Researcher: A loop tyrosine on the target, a bacterial mRNA interferase, meets both chains of this antibody Fv, with a lysine and an arginine close by.

The target is: MVDYQWGVFWANLDPARGSEQAGVRPVLVVSVEEVNKVLPVLTVLSLTSLKEGRKIYPVEVFLPASETGLPRDSIAMAYQIRSIAKSRLGEKCGAIVSASLREQIRSAVKLYLDL

The starting Fv is: VH: EVQLVESGGGLVQPGGSLRLSCAASGFNLKLYMINWVRQAPGKGLEWVGEIIYFSMKWTTHYAESVKGRFTISRDDSKNSLYLQMNSLKTEDTAVYYCARLNGLPGAVVENEEDSKPWGQGTTVTVSS VL: DIVMTQTPLSLSVTPGQPASISCKSSQSLEDSIGHNFLNWVLQKPGQSPQRLIYEATKRASGVPDRFSGSGSGTDFTLKISRVEAEDVGVYYCMQHFFIPTFGQGTKLEIK

Computed backbone of the complex, before any changes:
Amino acid sequence: MVDYQWGVFWANLDPARGSEQAGVRPVLVVSVEEVNKVLPVLTVLSLTSLKEGRKIYPVEVFLPASETGLPRDSIAMAYQIRSIAKSRLGEKCGAIVSASLREQIRSAVKLYLDL
Amino acid sequence: EVQLVESGGGLVQPGGSLRLSCAASGFNLKLYMINWVRQAPGKGLEWVGEIIYFSMKWTTHYAESVKGRFTISRDDSKNSLYLQMNSLKTEDTAVYYCARLNGLPGAVVENEEDSKPWGQGTTVTVSS
Amino acid sequence: DIVMTQTPLSLSVTPGQPASISCKSSQSLEDSIGHNFLNWVLQKPGQSPQRLIYEATKRASGVPDRFSGSGSGTDFTLKISRVEAEDVGVYYCMQHFFIPTFGQGTKLEIK
């Protein structure tokens, strides 16, 4: 696999510290692909599964399974942004293809990071 | 300092209209949901509606009891939010609060600015 | 809508004695990473509501350590280790996992 950006991969986030999300979880790669090609790390957002009716906060993005190929509807959490080693990535399980959805993700990250 | 200050309450006849204001300061409105909550005399708290920045736009949601009659709007130049109440009924009589009902998910500390997420309230009385 | 059920609805306590209030939700308020979207709110007589406990267990700024919150998922408890005169008022649990809803309120009075 060469293209990381906008891909969703299973990733081993153990060990984690504090309130960081831990365990084997889906993560969305957001770092720019030109840099992803040459650095041993990637910047990701952790995902969580969506319970029906769950409120989606301004620094979160709804990811429909039908648009992403994910096994179920999910939420990307901009406040769970972190850098991880490429070696933590496992199988690809989805992708963000829609330009509209990519822009929503950028907006949530910009809001969180005060850009 | 985080502040939410309600105004615009008063006495109105059934079927009438009233516009409440909420002056906001000291925080980034896009990071938070701002809610209208009401309390009828002798009763508990009832959520009325919210305004939230989501998907690059401002979105509103309403309780079923007020949907179609109440509208939340904002004016960036005045850093203010409004609750337009139309077709008022006697059961709409209440003290109305604008509030930040929650902080960010997973917060481990709360600064003093977040400890008072409610305004002082403004009273609406609907009677003939 | 998510129903929040408080018990008891009224509580009369001798000063210095403990008090406990239960809050149950009709659905879990815990997300997949362990956050519980449950607040406790106190409305003192003649005042606006104020946040007492957030995320089920965390005291808001300025709240005395005699107040503690516990529980997760669907079952939550607010405890006051020693009730004082200034603790009188109505206590509400409130969830914000879904469209916000409040419990009925628990009125705390001094015997």
């Amino acid at each position: 696999m060469v293209d990381y950006q906008w891909g969703v991969f299973w990733a081993n986030l153990d060990p984690a510290r504090g309130s960081e999300q831990a365990g084997v979880r889906p993560v969305l790669v957001v770092s720019v692909e030109e840099v992803n090609k040459v650095l041993p790390v990637l910047t990701v957002l952790s995902l969580t599964s969506l319970k029906e009716g769950r409120k989606i906060y301004p620094v979160e993005v709804f990811l429909p399974a039908s648009e992403t190929g994910l096994p179920r509807d999910s939420i990307a959490m901009a406040y769970q942004i972190r850098s991880i080693a490429k070696s933590r990535l496992g199988e690809k399980c989805g992708a963000i293809v829609s330009a509209s959805l990519r822009e929503q993700i950028r907006s949530a990250v910009k809001l969180y990071l005060d850009l | 300092e985080v502040q939410l200050v309600e105004s615009g309450g008063g006495l109105v006849q059934p079927g009438g209209s009233l516009r409440l204001s909420c002056a906001a300061s000291g925080f980034n409105l896009k990071l938070y949901m701002i809610n209208w909550v009401r309390q009828a005399p002798g009763k508990g708290l009832e959520w009325v509606g919210e305004i939230i920045y989501f998907s690059m736009k401002w979105t509103t949601h309403y309780a079923e009891s007020v949907k179609g009659r109440f509208t939340i709007s904002r004016d960036d130049s005045k850093n203010s939010l409004y609750l337009q109440m139309n077709s008022l009924k006697t059961e709409d009589t209440a003290v109305y609060y604008c509030a930040r009902l929650n902080g960010l998910p997973g917060a481990v500390v709360e600064n003093e600015e977040d400890s008072k997420p409610w305004g002082q309230g403004t009273t609406v009385t609907v009677s003939s | 809508d998510i129903v929040m059920t408080q018990t008891p609805l009224s509580l009369s306590v001798t000063p210095g004695q403990p008090a406990s209030i239960s809050c149950k939700s009709s659905q879990s308020l815990e997300d997949s990473i362990g956050h519980n979207f449950l607040n406790w709110v106190l409305q003192k007589p003649g005042q606006s509501p104020q946040r007492l406990i957030y995320e089920a267990t965390k005291r808001a700024s300025g709240v005395p350590d005699r107040f503690s919150g516990s529980g997760s998922g669907t079952d939550f408890t607010l405890k006051i280790s020693r009730v004082e005169a200034e603790d009188v008022g109505v206590y509400y649990c409130m969830q914000h996992f879904f469209i916000p809803t409040f419990g009925q309120g628990t009125k705390l009075e001094i015997k």

Modeller: That is target Tyr57, near Lys55 and Arg54. Numbering is sequential along each chain, not by an antibody scheme. All structures and binding effects here come from computation, not measurement.

Researcher: What about heavy-chain Met56Thr/Pro105Trp? The methionine lies against target Glu103 and Ser107, the proline against target Tyr57 and Tyr79.

Modeller: The mutant is predicted to bind far more weakly than the start. Its placement is too uncertain to read contacts from, and neither mutation can be singled out.

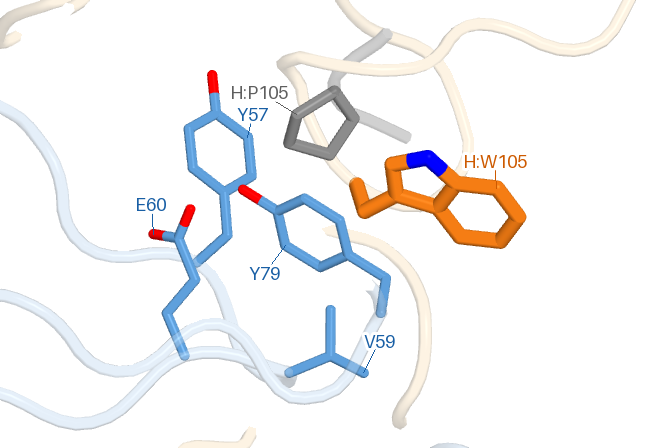
Heavy-chain Pro105Trp, overlaid on the earlier pose near target Tyr57 and Tyr79, with the old side chain gray, the new orange and target residues blue. The close-ups each come from a single predicted structure, whose polar contacts are dashed; the discussion ignores those that don't recur across predictions.

Researcher: And heavy-chain Tyr32Phe/Glu50Arg? The tyrosine grazes target Pro58, and the glutamate forms a salt bridge with target Lys55.

Modeller: It ranks far lower than the start, with no reliable pose. Arginine would put a positive charge beside the lysine, so repulsion is a plausible cause.

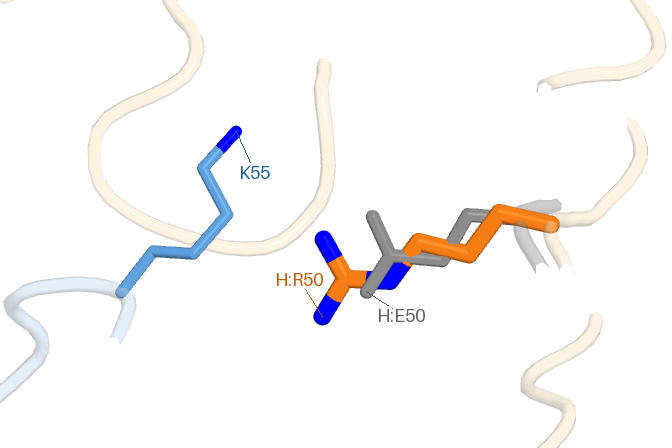
Heavy-chain Glu50Arg beside target Lys55.

Researcher: Take heavy-chain Met33Ile/light-chain Phe98Ser. The methionine contacts target Lys55 and Tyr57, the phenylalanine target Gly53 and Arg54.

Modeller: This comes out far ahead in the prediction and becomes the running best. Isoleucine keeps both contacts and adds target Pro58, while serine makes little contact. Light-chain Phe37 gains target Arg54, though contacts with target Tyr79 and Gln21 fade. The branched isoleucine may fit the loop better, or the small serine may let it settle.

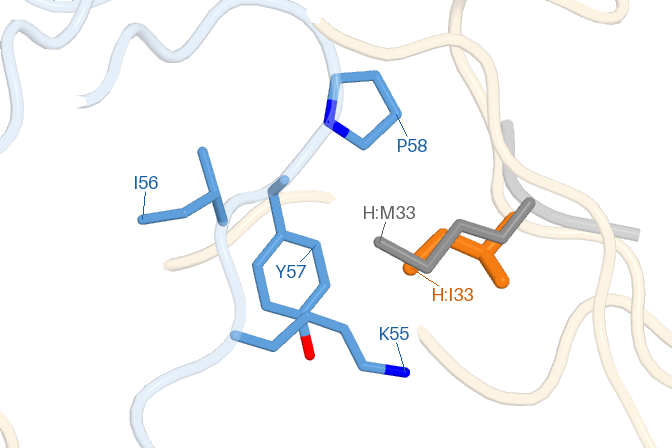
Heavy-chain Met33Ile with target Lys55, Tyr57 and Pro58.

Researcher: On that background, what of heavy-chain Leu31Pro/light-chain Ser32Asp/light-chain Phe37Trp? On the target, the leucine touches Leu111, the serine hydrogen-bonds to the Ser49 backbone, and the phenylalanine meets Arg54 and Tyr57.

Modeller: It underperforms badly in silico. Those contacts persist, and aspartate adds hydrogen bonds and a salt bridge to target Lys51, but light-chain Asp31 loses its bridge to target Arg54. Proline may also strain its loop; the contacts alone don't explain so large a drop.

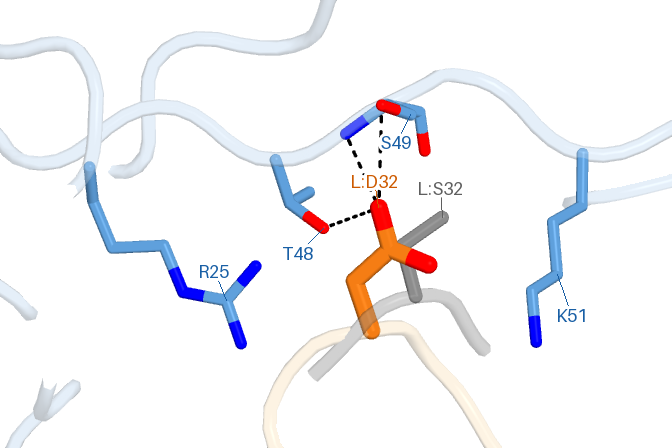
Light-chain Ser32Asp with target Thr48, Ser49 and Lys51.

Researcher: How does light-chain Glu30Ala/Phe97His fare? The glutamate has a backbone hydrogen bond with target Lys51. The phenylalanine covers target Gly53 and Arg54 and pairs backbones with Lys55.

Modeller: The pair is predicted to weaken binding. Alanine loses the hydrogen bond, and histidine keeps the backbone pairing but gives up target Gly53. Either loss could matter.

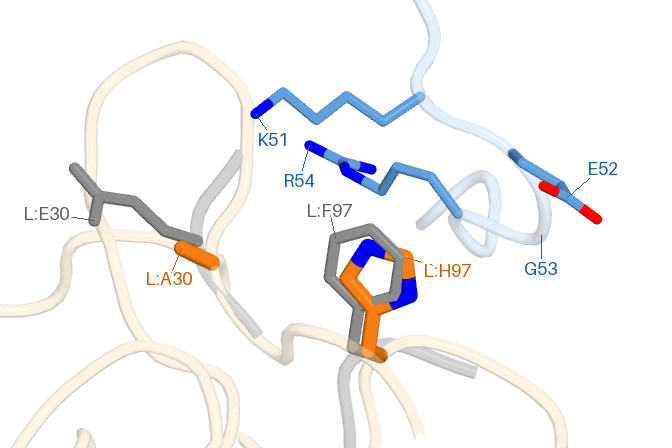
Light-chain Glu30Ala/Phe97His along target Lys51 to Arg54.

Researcher: Suppose the mutant is heavy-chain Glu50Leu/light-chain Glu30Ala, replacing the partners of target Lys55 and Lys51?

Modeller: That ranks lower than the running best. The salt bridge and hydrogen bond both disappear, leaving only glancing contact. Neither replacement can balance a lysine's charge, which probably contributes.

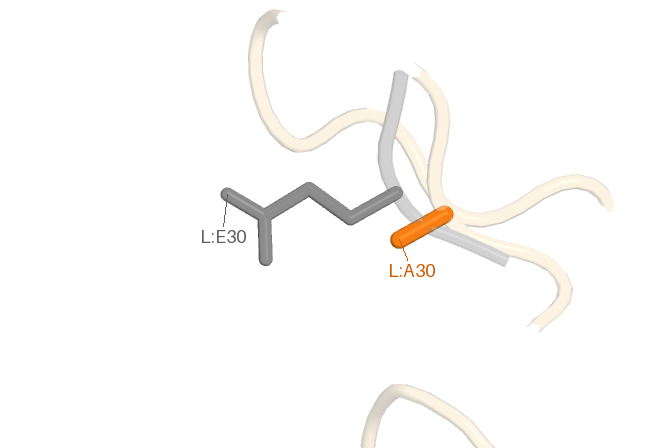
Light-chain Glu30Ala, with no target residue near enough to draw.

Researcher: What about heavy-chain Asn102Arg/light-chain Ile33Met? The asparagine brushes target Tyr57, and the isoleucine rests on target Met77.

Modeller: Predicted binding is about unchanged, so the running best stays. Arginine hardly engages the tyrosine either, while methionine adds target Gln21 and Thr48. Heavy-chain Ile33 loses target Pro58, perhaps offsetting that gain.

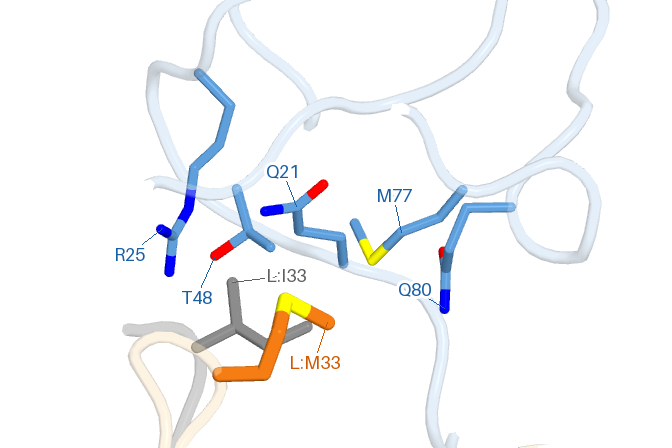
Light-chain Ile33Met among target Gln21, Thr48 and Met77.

Researcher: And light-chain Ile33Trp/Pro100Leu? That is the same isoleucine on target Met77, plus a proline just reaching target Lys55.

Modeller: It ranks about level and is not kept. Tryptophan spreads across target Leu13, Ser46, Thr48 and Met77, and leucine finds no steady partner. The bridge from light-chain Asp31 to target Arg54 is lost, possibly cancelling the extra packing.

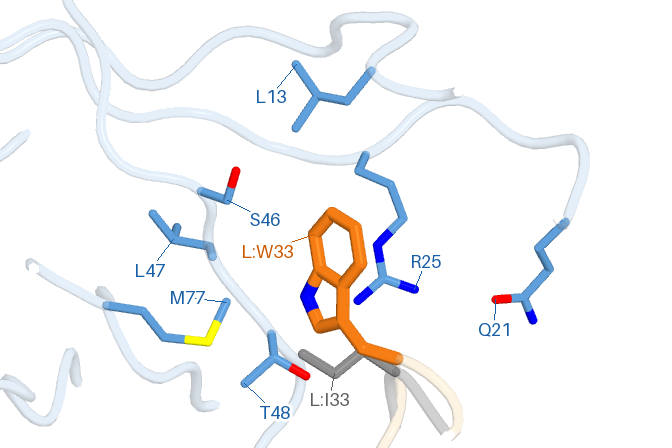
Light-chain Ile33Trp with target Leu13, Ser46, Thr48 and Met77.

Researcher: Light-chain Asp31Asn/Ser32Asp changes that partner of target Arg54, along with the serine bonded to target Ser49. What happens?

Modeller: The mutant is predicted to bind more weakly. Neutral asparagine cannot make the salt bridge. The new aspartate hydrogen-bonds to target Thr48 and Ser49, but a charge one position along seems a poor substitute.

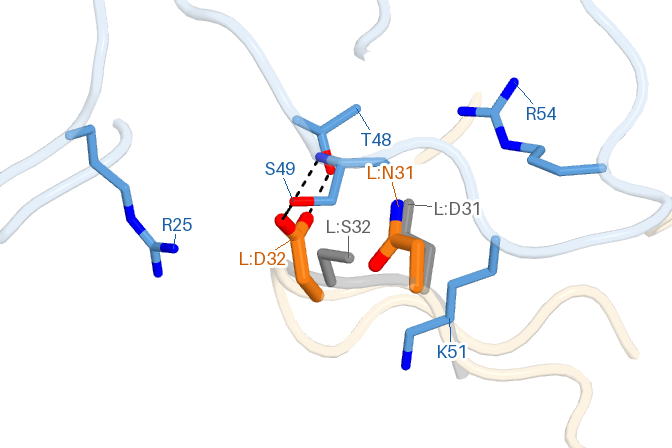
Light-chain Asp31Asn/Ser32Asp near target Thr48, Ser49 and Arg54.

Researcher: Consider heavy-chain Tyr32Lys/light-chain Asp31Ser. The tyrosine skims target Pro58, and the aspartate pairs with target Arg54.

Modeller: It comes out behind in the prediction. Lysine makes no lasting contact, and serine only grazes target Lys51. Both replacements of this aspartate suggest that its salt bridge helps, although neither comes alone.

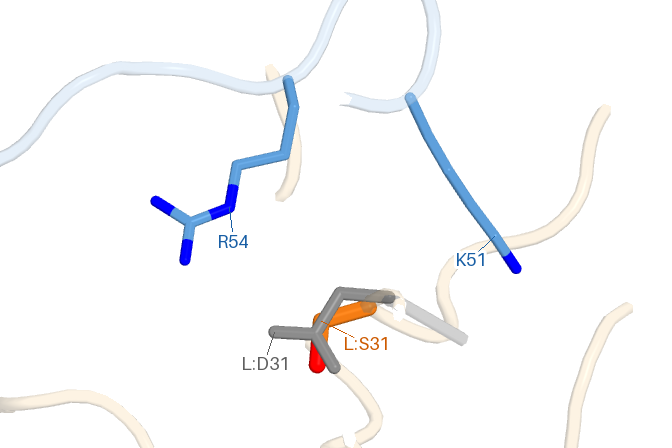
Light-chain Asp31Ser with target Lys51 and Arg54.

Researcher: What of heavy-chain Ile52Tyr/light-chain Glu30Gln/light-chain Ser32Gln? The isoleucine touches target Pro58, and the others hydrogen-bond to target Lys51 and Ser49.

Modeller: The prediction hardly moves, and the running best stands. Tyrosine still meets the proline, and light-chain Gln32 touches target Ser49 without the hydrogen bond. Light-chain Gln30 keeps the backbone bond that alanine loses, so side-chain length may matter more there than charge.

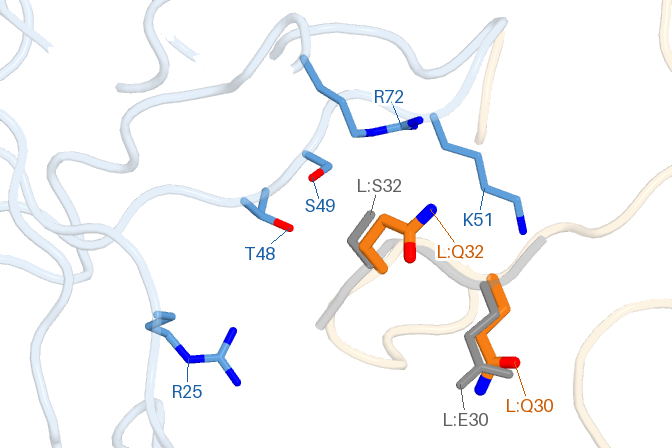
Light-chain Glu30Gln/Ser32Gln near target Ser49 and Lys51.

Researcher: How about heavy-chain Pro105Phe/light-chain Ser98Thr? The proline now sits against target Tyr57, and the serine lightly touches target Gly53 and Lys55.

Modeller: This one underperforms in silico. Phenylalanine adds target Tyr79 and threonine presses on target Gly53, but heavy-chain Ile33 and Met56 lose target Pro58 and Gln104, respectively. The added bulk may shift neighbouring loops.

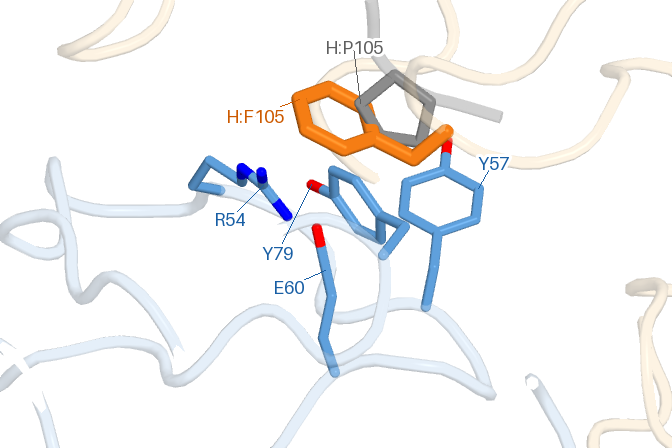
Heavy-chain Pro105Phe beside target Tyr57 and Tyr79.

Researcher: And heavy-chain Phe54Arg/heavy-chain Asn102Gln/light-chain Ile99Tyr? The phenylalanine lies on target Ile56, while the others only brush target Tyr57 and Lys55.

Modeller: It is predicted to bind more tightly and becomes the running best. Arginine keeps target Ile56, glutamine packs against target Tyr57, and the new tyrosine stays peripheral. Heavy-chain Ile52 and Ser55 also gain packing on target Tyr57 and Gln104. Glutamine's reach may suit the ring better than shorter asparagine or charged arginine, but the three effects cannot be separated.

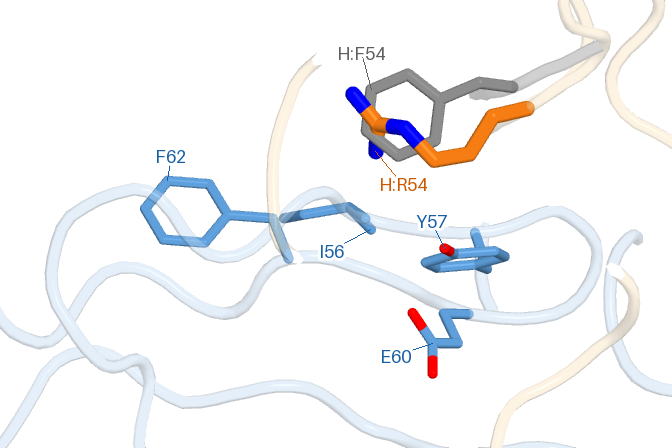
Heavy-chain Phe54Arg with target Ile56, Tyr57 and Glu60.

Researcher: From there, what does heavy-chain Arg54Val/light-chain Ile33Leu do? The arginine contacts target Ile56, the isoleucine target Met77.

Modeller: It ranks higher and takes over as the running best. Valine holds target Ile56 and leucine adds target Gln21 and Thr48, although the packing just gained by heavy-chain Ile52 and Ser55 goes. Compact, nonpolar valine plausibly suits an isoleucine partner. The earlier methionine reaches the same residues as leucine without a net gain, so those contacts alone don't explain the result.

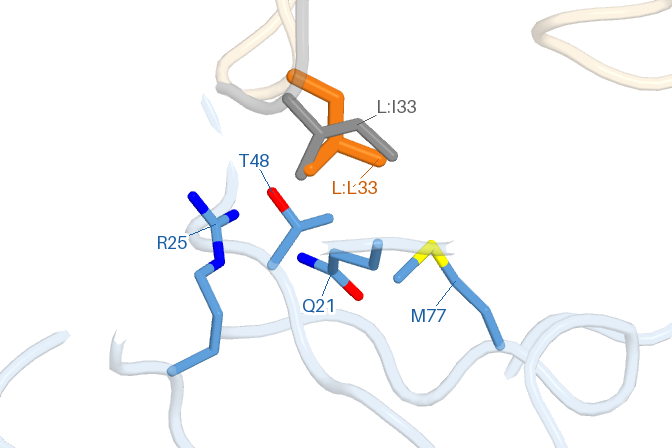
Light-chain Ile33Leu among target Gln21, Thr48 and Met77.

Researcher: Which design is best overall?

Modeller: That one, which is predicted to bind far more tightly than the start, with a confidently modelled interface. It carries heavy-chain Met33Ile/Phe54Val/Asn102Gln and light-chain Ile33Leu/Phe98Ser/Ile99Tyr.

Its sequence is: VH: EVQLVESGGGLVQPGGSLRLSCAASGFNLKLYIINWVRQAPGKGLEWVGEIIYVSMKWTTHYAESVKGRFTISRDDSKNSLYLQMNSLKTEDTAVYYCARLQGLPGAVVENEEDSKPWGQGTTVTVSS VL: DIVMTQTPLSLSVTPGQPASISCKSSQSLEDSLGHNFLNWVLQKPGQSPQRLIYEATKRASGVPDRFSGSGSGTDFTLKISRVEAEDVGVYYCMQHFSYPTFGQGTKLEIK

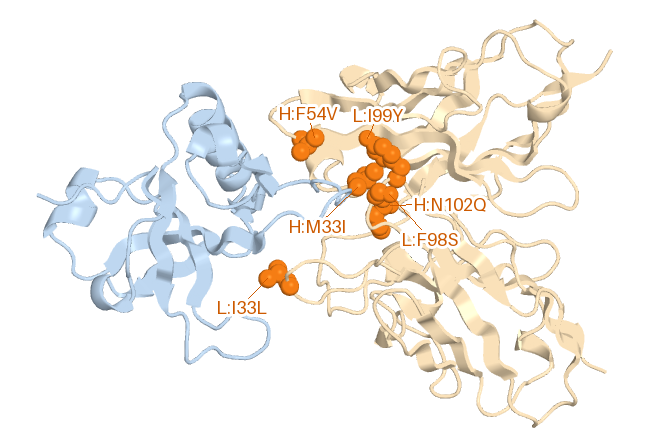
The final complex, with the target pale blue, the binder pale orange and side chains that differ from the start as orange spheres.

Researcher: So what does this target want from a binder?

Modeller: The predictions favor acids facing its basic loop: heavy-chain Glu50 for target Lys55 and light-chain Asp31 for target Arg54. Light-chain Glu30 and Phe97 add backbone hydrogen bonds along that loop. Target Tyr57 is enclosed by heavy-chain Ile33, Gln102 and Pro105 and light-chain Phe37, with hydrogen bonds from light-chain His96.

Around this core, they favor modest aliphatic side chains, heavy-chain Val54 on target Ile56 and light-chain Leu33 on target Met77, plus a small serine at light-chain 98. Heavy-chain Leu31, Ser55 and Met56 cover the target helix from Glu103 to Leu111.

They disfavor mutants that remove either bridging acid, put an aromatic at heavy-chain 105, or carry alanine at light-chain 30 or aspartate at light-chain 32. Extra contacts alone do not ensure a higher rank, and because every mutant combines mutations, each preference remains an inference.